# Editing a nanobody against a Sphingomonas TonB domain protein

The target is a TonB C-terminal domain-containing protein from Sphingomonas: MTVLAALLLQAAAPPPMPPADWTNLPELPVPAASGPVSSSFVRREVARNRCQVAFDGVVAEIEAPVAVLVDEAGAVQRVVPRAIDCPIVEQYTAGYVSSLARRAGVLKPGWYKFTMTYRWQG

The starting nanobody, numbered sequentially along its chain: QVQLVESGGGLVQAGDSLRLSCAASGRTFSSYPMGWFRQALGKEREFVAVIGGRDGSTYYTDSVKGRFTISRDNAKNTVYLQMNSLKPEDTAVYYCARTYGVRTSGYPDPGYYLYWGQGTQVTVSS

The two are predicted to dock like this:
Amino acid sequence: MTVLAALLLQAAAPPPMPPADWTNLPELPVPAASGPVSSSFVRREVARNRCQVAFDGVVAEIEAPVAVLVDEAGAVQRVVPRAIDCPIVEQYTAGYVSSLARRAGVLKPGWYKFTMTYRWQG
Amino acid sequence: QVQLVESGGGLVQAGDSLRLSCAASGRTFSSYPMGWFRQALGKEREFVAVIGGRDGSTYYTDSVKGRFTISRDNAKNTVYLQMNSLKPEDTAVYYCARTYGVRTSGYPDPGYYLYWGQGTQVTVSS
């Protein structure tokens, strides 16, 4: 067993997962994401994938919660979307929130919650 | 942000009735299930009732079936909990909550709710 082979064998730790219940998780303090956004990508993919949306006769809406893990150095380690039966929007939101979370500054280690709200006239 | 504001709590005697209201902000209220939870001193928050968005389906925890009725008025963005035949064990802070999706699946689990009110105290004396 060479040193290189030993390093390859150490690579397979499973990713950490958020707790099942997010009720008591702190909100991620991301000021640039306060309020609903319009996204032509989300609007198109919701229609294409038949994702369920809230609708009031004028406005359509889908909410995409994510959990964000902050490591011991205070940096964002992972963003894990909650399943909303719309995998394309879940993954898109995880990427979007990863980009936003760089603005949060140094946070205490642990899991945080955040919800992207997408809204458009439908 | 959705805001939820409960009202209608108070001190009542066993056997009395009380109606809680929860006013919600937002345009798409009618699509979202709305729930009531309660938390007695020293206990975990527990599910009480849920009402579906447009289908109006309702589910209740066993201890309140036949006594409590959840309803909604979508024109007023308001959900109600009519509580009849109140017992001392109904004493708790009552919270209104709204789900993150338009389905009622997972309804007893508080983790399926995104928005919560600040709560209203209900105290039932013997």

All structures and binding effects here are predictions from computer models, not measurements.

Mutant 1 changes serine 31 to asparagine in the nanobody's CDR1. The serine rests against the target's Ala54 and hydrogen-bonds to the backbone of its Phe55. With this edit, predicted binding appears essentially unaffected. Asparagine makes the same contacts, so one small polar side chain seems to serve as well as the other. The starting design stays in place.

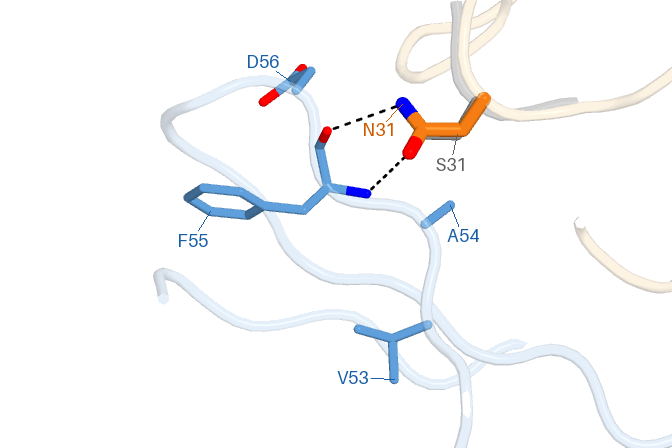
Serine 31 to asparagine beside target residues Val53 to Asp56, with the old side chain gray, the new one orange and the target blue. Throughout, dashed lines are the polar contacts of just the one model drawn; only those that persist from model to model count as bonds in the text.

Mutant 2 changes threonine 28 to arginine in CDR1 and valine 102 to glutamate in CDR3. Both original residues touch the target's Ala54, and the threonine also meets its Asp56 and hydrogen-bonds to its Glu61. Predicted binding trails far behind the starting design, and no reliable pose emerges. Long, charged side chains may fit poorly around Ala54, though either edit could be responsible.

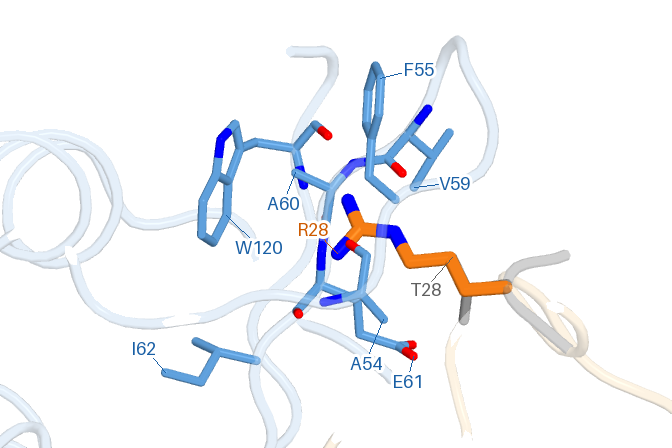
Threonine 28 to arginine, overlaid on the earlier pose near the target's Ala54, Phe55, Val59 and Glu61.

Mutant 3 changes serine 31 to tyrosine and, in CDR3, leucine 114 to methionine. The serine sits by the target's Ala54 and Phe55, while the leucine lies against its Glu63 and Pro65. These edits weaken the modelled interaction. Tyrosine keeps the backbone hydrogen bond and spreads across target residues Ala54 to Asp56, but methionine loses Glu63, and the nanobody's Thr28 loses its bond to Glu61. The added contact apparently fails to offset these losses.

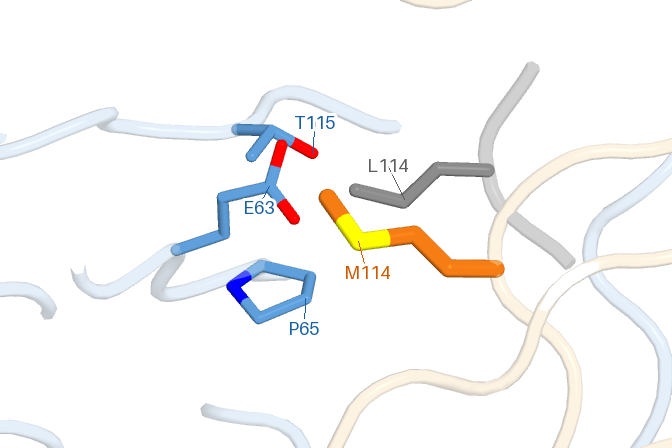
Leucine 114 to methionine near the target's Glu63, Pro65 and Thr115.

Mutant 4 changes tyrosine 100 to arginine and glycine 111 to tryptophan, both in CDR3. The tyrosine packs against the target's Pro65, Arg82 and Ile84, and the glycine only grazes Arg82. In silico, the pair should lower affinity. Tryptophan reaches the target's Ala20, Asp21 and Arg82, but the new arginine gives up the tyrosine's packing and brings a positive charge close to Arg82. Repulsion is a plausible cause, although neither edit is tested alone.

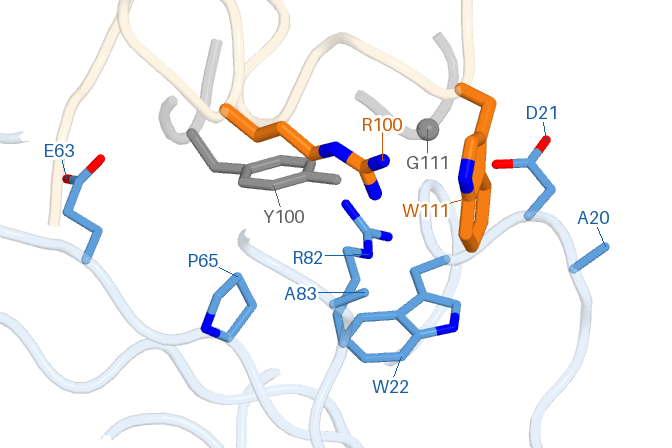
Tyrosine 100 to arginine and glycine 111 to tryptophan, with the target's Ala20, Asp21, Pro65 and Arg82.

Mutant 5 changes arginine 98 to lysine in CDR3, where the arginine forms a salt bridge with the target's Glu63. Predicted binding appears diminished. The salt bridge survives, and the nanobody's Arg54 even gains a hydrogen bond to the backbone of the target's Val53, so the contacts don't explain the drop. Arginine's longer reach and flat, charged tip may simply suit this glutamate better.

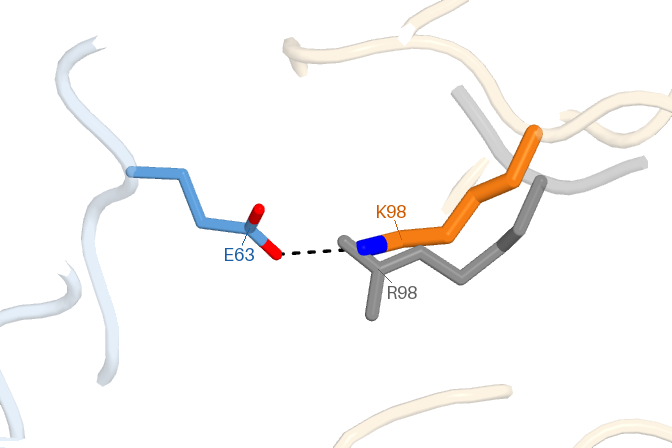
Arginine 98 to lysine beside the target's Glu63.

Mutant 6 changes tyrosine 32 to glycine in CDR1. The tyrosine leans on the target's Ala54 and hydrogen-bonds to its Glu61. Computed binding falls far below that of the starting design, with no dependable docking arrangement. Glycine can supply neither the ring's packing nor the hydroxyl's bond, and it may also loosen the loop. As a lone edit, it marks Tyr32 as a likely anchor.

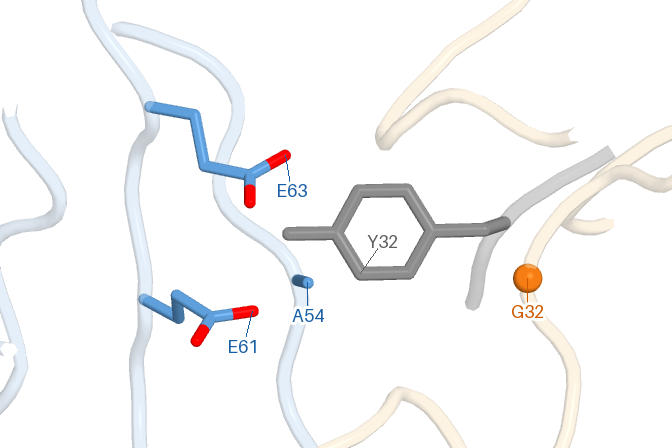
Tyrosine 32 to glycine, overlaid on the earlier pose with the target's Ala54, Glu61 and Glu63.

Mutant 7 changes serine 30 to tyrosine in CDR1 and arginine 98 to isoleucine. The serine has no consistent contact with the target, while the arginine pairs with the target's Glu63. The predicted interaction is severely undermined, and the model cannot settle on a pose. Isoleucine cannot form a salt bridge, making it the likelier culprit, but the bulky tyrosine may contribute.

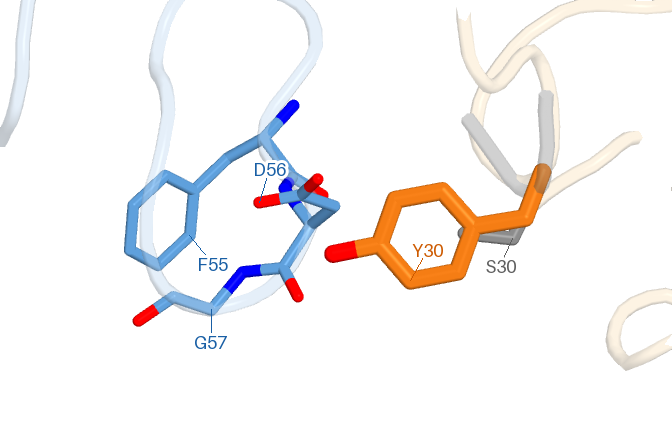
Serine 30 to tyrosine, overlaid on the earlier pose near the target's Phe55, Asp56 and Gly57.

Mutant 8 changes tyrosine 100 to leucine, at the spot where the ring meets the target's Pro65, Arg82 and Ile84. In silico, this edit should raise affinity. Leucine touches the same residues, so the gain probably lies in the quality of the fit. A compact, nonpolar side chain may nestle better among proline, isoleucine and the hydrocarbon stem of arginine. This becomes the best design so far, and Leu100 is carried forward.

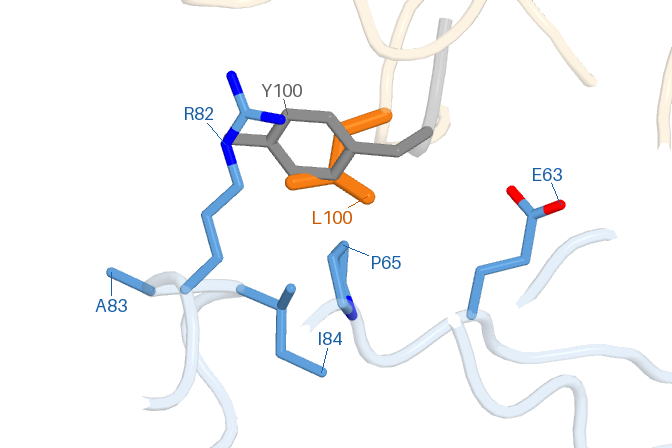
Tyrosine 100 to leucine among the target's Pro65, Arg82 and Ile84.

Mutant 9 changes serine 31 to aspartate and returns leucine 100 to tyrosine. The serine contacts the target's Ala54 and Phe55, and the leucine its Pro65, Arg82 and Ile84. Predicted binding appears reduced. Both positions keep their contacts, and tyrosine adds a hydrogen bond to the backbone of the target's Ala83. Undoing the leucine edit could account for the decline, leaving aspartate's own effect unclear.

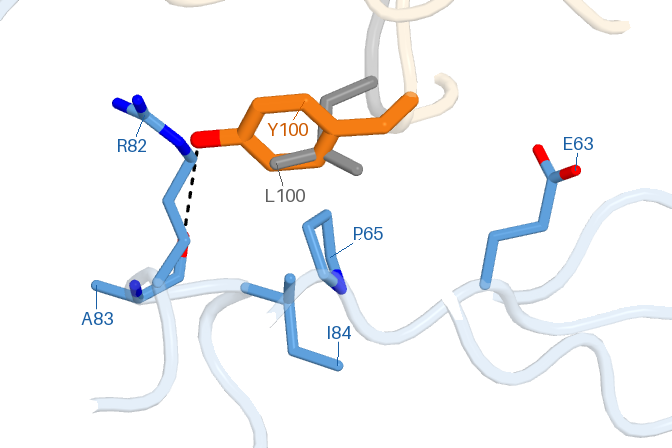
Leucine 100 to tyrosine with the target's Pro65, Arg82, Ala83 and Ile84.

Mutant 10 changes arginine 54 to lysine in CDR2 and tyrosine 113 to aspartate in CDR3. In the best design so far, these residues just brush the target's Phe55 and Arg82, respectively. Modelled binding lags far behind that design, and no trustworthy pose is found. Such faint contacts don't explain the loss. One possibility is that the tyrosine helps hold CDR3 in shape.

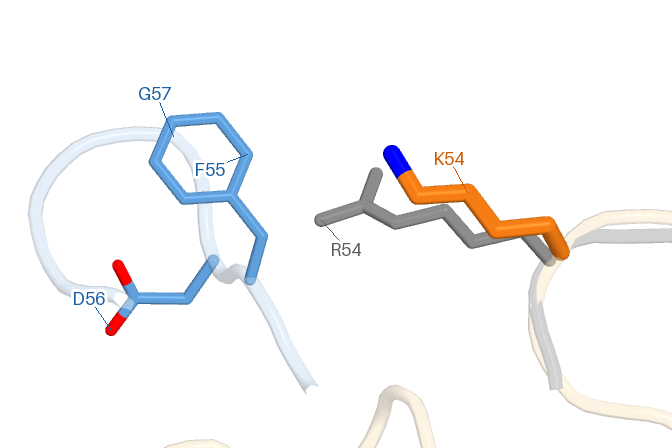
Arginine 54 to lysine, overlaid on the earlier pose near the target's Phe55, Asp56 and Gly57.

Mutant 11 changes leucine 114 to serine, replacing a side chain that lies across the target's Glu63 and Pro65. The computed interaction is greatly weakened. Serine loses Pro65 and hardly reaches Glu63. The nanobody's Tyr115 now packs against Glu63, but its Tyr32 loses a hydrogen bond to that glutamate. Leucine's nonpolar bulk probably both covers the proline and steadies the neighboring contacts.

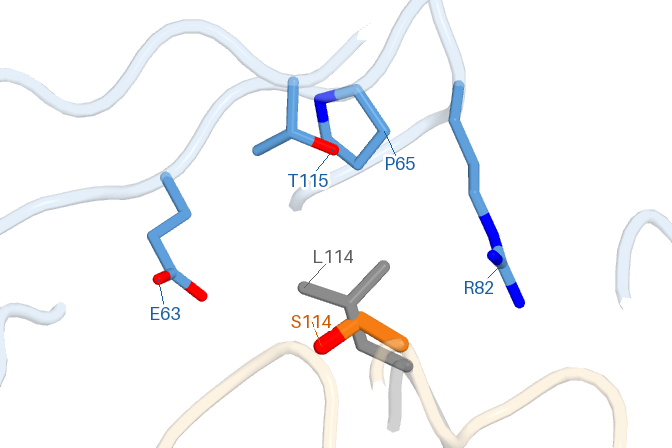
Leucine 114 to serine with the target's Glu63, Pro65, Arg82 and Thr115.

Mutant 12 changes arginine 54 to glycine, removing a side chain that only skims the target's Phe55. In silico, this should leave affinity about the same. Glycine makes no lasting contact, so the arginine seems dispensable. That shifts suspicion in mutant 10 toward the aspartate at 113, without proving it responsible. The best design so far keeps its arginine.

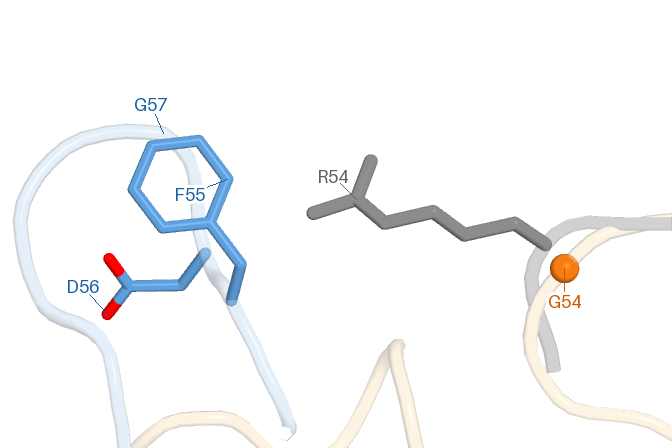
Arginine 54 to glycine near the target's Phe55, Asp56 and Gly57.

Mutant 13 changes tyrosine 115 to lysine in CDR3, where the tyrosine hydrogen-bonds to the target's Glu63. With this edit, predicted binding appears weaker. Lysine could in principle pair with the glutamate, yet it scarcely touches it. An opposite charge seems to offer little when a flexible side chain doesn't hold it in place.

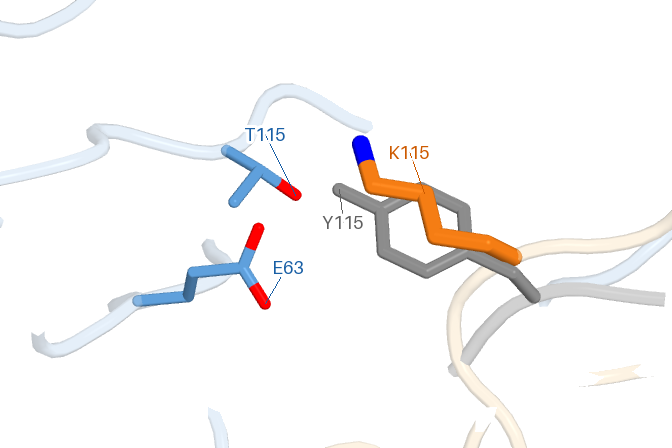
Tyrosine 115 to lysine near the target's Glu63 and Thr115.

Mutant 14 changes arginine 98 to glutamine and leucine 114 to valine. The arginine supplies the salt bridge to the target's Glu63, and the leucine covers Glu63 and Pro65. Predicted binding falls well short of the best design so far, with no convincing pose. Glutamine lacks the charge and valine has less reach, so both may weaken the same patch, in unknown proportions.

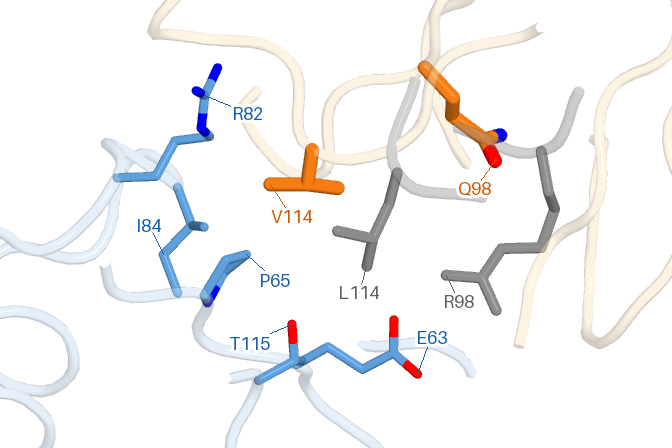
Arginine 98 to glutamine and leucine 114 to valine around the target's Glu63 and Pro65.

Mutant 15 changes glycine 111 to arginine and tyrosine 112 to serine in CDR3. The glycine's backbone hydrogen-bonds to the target's Arg82, while the tyrosine has no regular partner on the target. Together, the edits reinforce the predicted interaction. Arginine keeps the backbone bond and extends to the target's Ala20 and Asp21, whose negative charge may suit it, and serine grazes Arg82. The gain comes despite the nanobody's Tyr32 and Tyr115 losing hydrogen bonds to the target's Glu63. Neither edit can take sole credit, and both are carried forward.

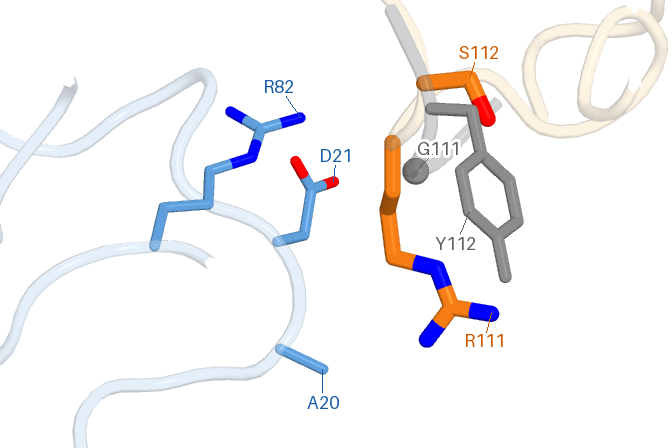
Glycine 111 to arginine and tyrosine 112 to serine with the target's Ala20, Asp21 and Arg82.

Mutant 16 changes threonine 28 to tyrosine and tyrosine 115 to glutamate. The threonine packs along target residues Ala54 to Asp56 and hydrogen-bonds to Glu61, while the tyrosine now lightly touches the target's Glu63, Thr115 and Thr117. In silico, the pair should sharply lower affinity, and the pose becomes uncertain. A large ring may crowd the threonine's site, and the new glutamate may repel Glu63.

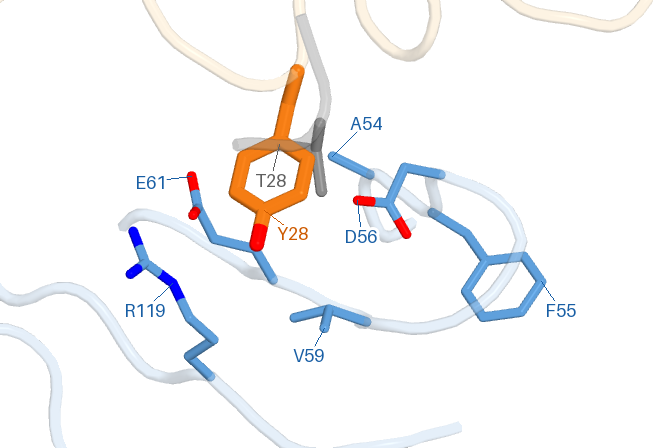
Threonine 28 to tyrosine near the target's Ala54, Phe55, Asp56 and Glu61.

The best design overall is mutant 15, which differs from the start by Leu100, Arg111 and Ser112. Its modelled interface is confident, and it is predicted to bind far better than the starting nanobody.

Its sequence is: QVQLVESGGGLVQAGDSLRLSCAASGRTFSSYPMGWFRQALGKEREFVAVIGGRDGSTYYTDSVKGRFTISRDNAKNTVYLQMNSLKPEDTAVYYCARTLGVRTSGYPDPRSYLYWGQGTQVTVSS

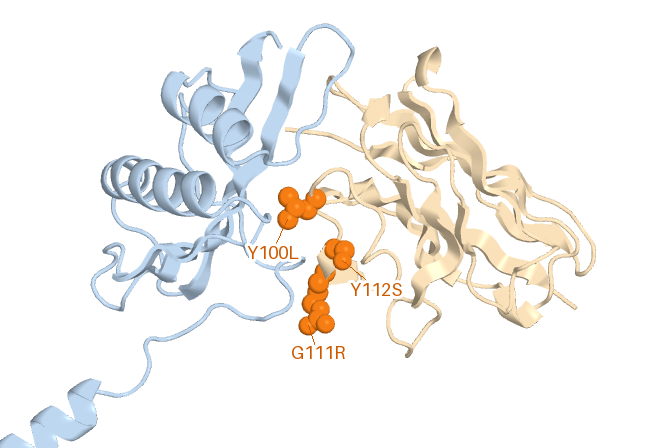
The final complex, with the target pale blue, the nanobody pale orange and the side chains that differ from the start as orange spheres.

So what does this target want? Along its loop from Gln52 to Asp56 and the neighboring strand at Glu61, the predictions favor keeping the nanobody's Tyr32 and compact Thr28, both of which combine packing with a hydrogen bond. Position 31 accepts serine or asparagine. The nanobody's Val102 packs on the same loop, and its Arg27 and Arg103 bond to Asp56 and Gln52, although neither arginine is tested. Its Arg54 appears expendable.

Around the target's Glu63, Pro65, Arg82 and Ile84, the predictions favor arginine at nanobody position 98 for the salt bridge, leucines at 100 and 114 for nonpolar packing, and tyrosine over lysine at 115. They also favor Arg111 together with Ser112, extending the interface to the target's Ala20 and Asp21.

The predictions argue against stripping the side chain from position 32, shrinking 114 or replacing the arginine at 98, even with lysine. On evidence from paired edits only, they also discourage bulk at 28, positive charge at 100 and acidic residues at 102, 113 or 115.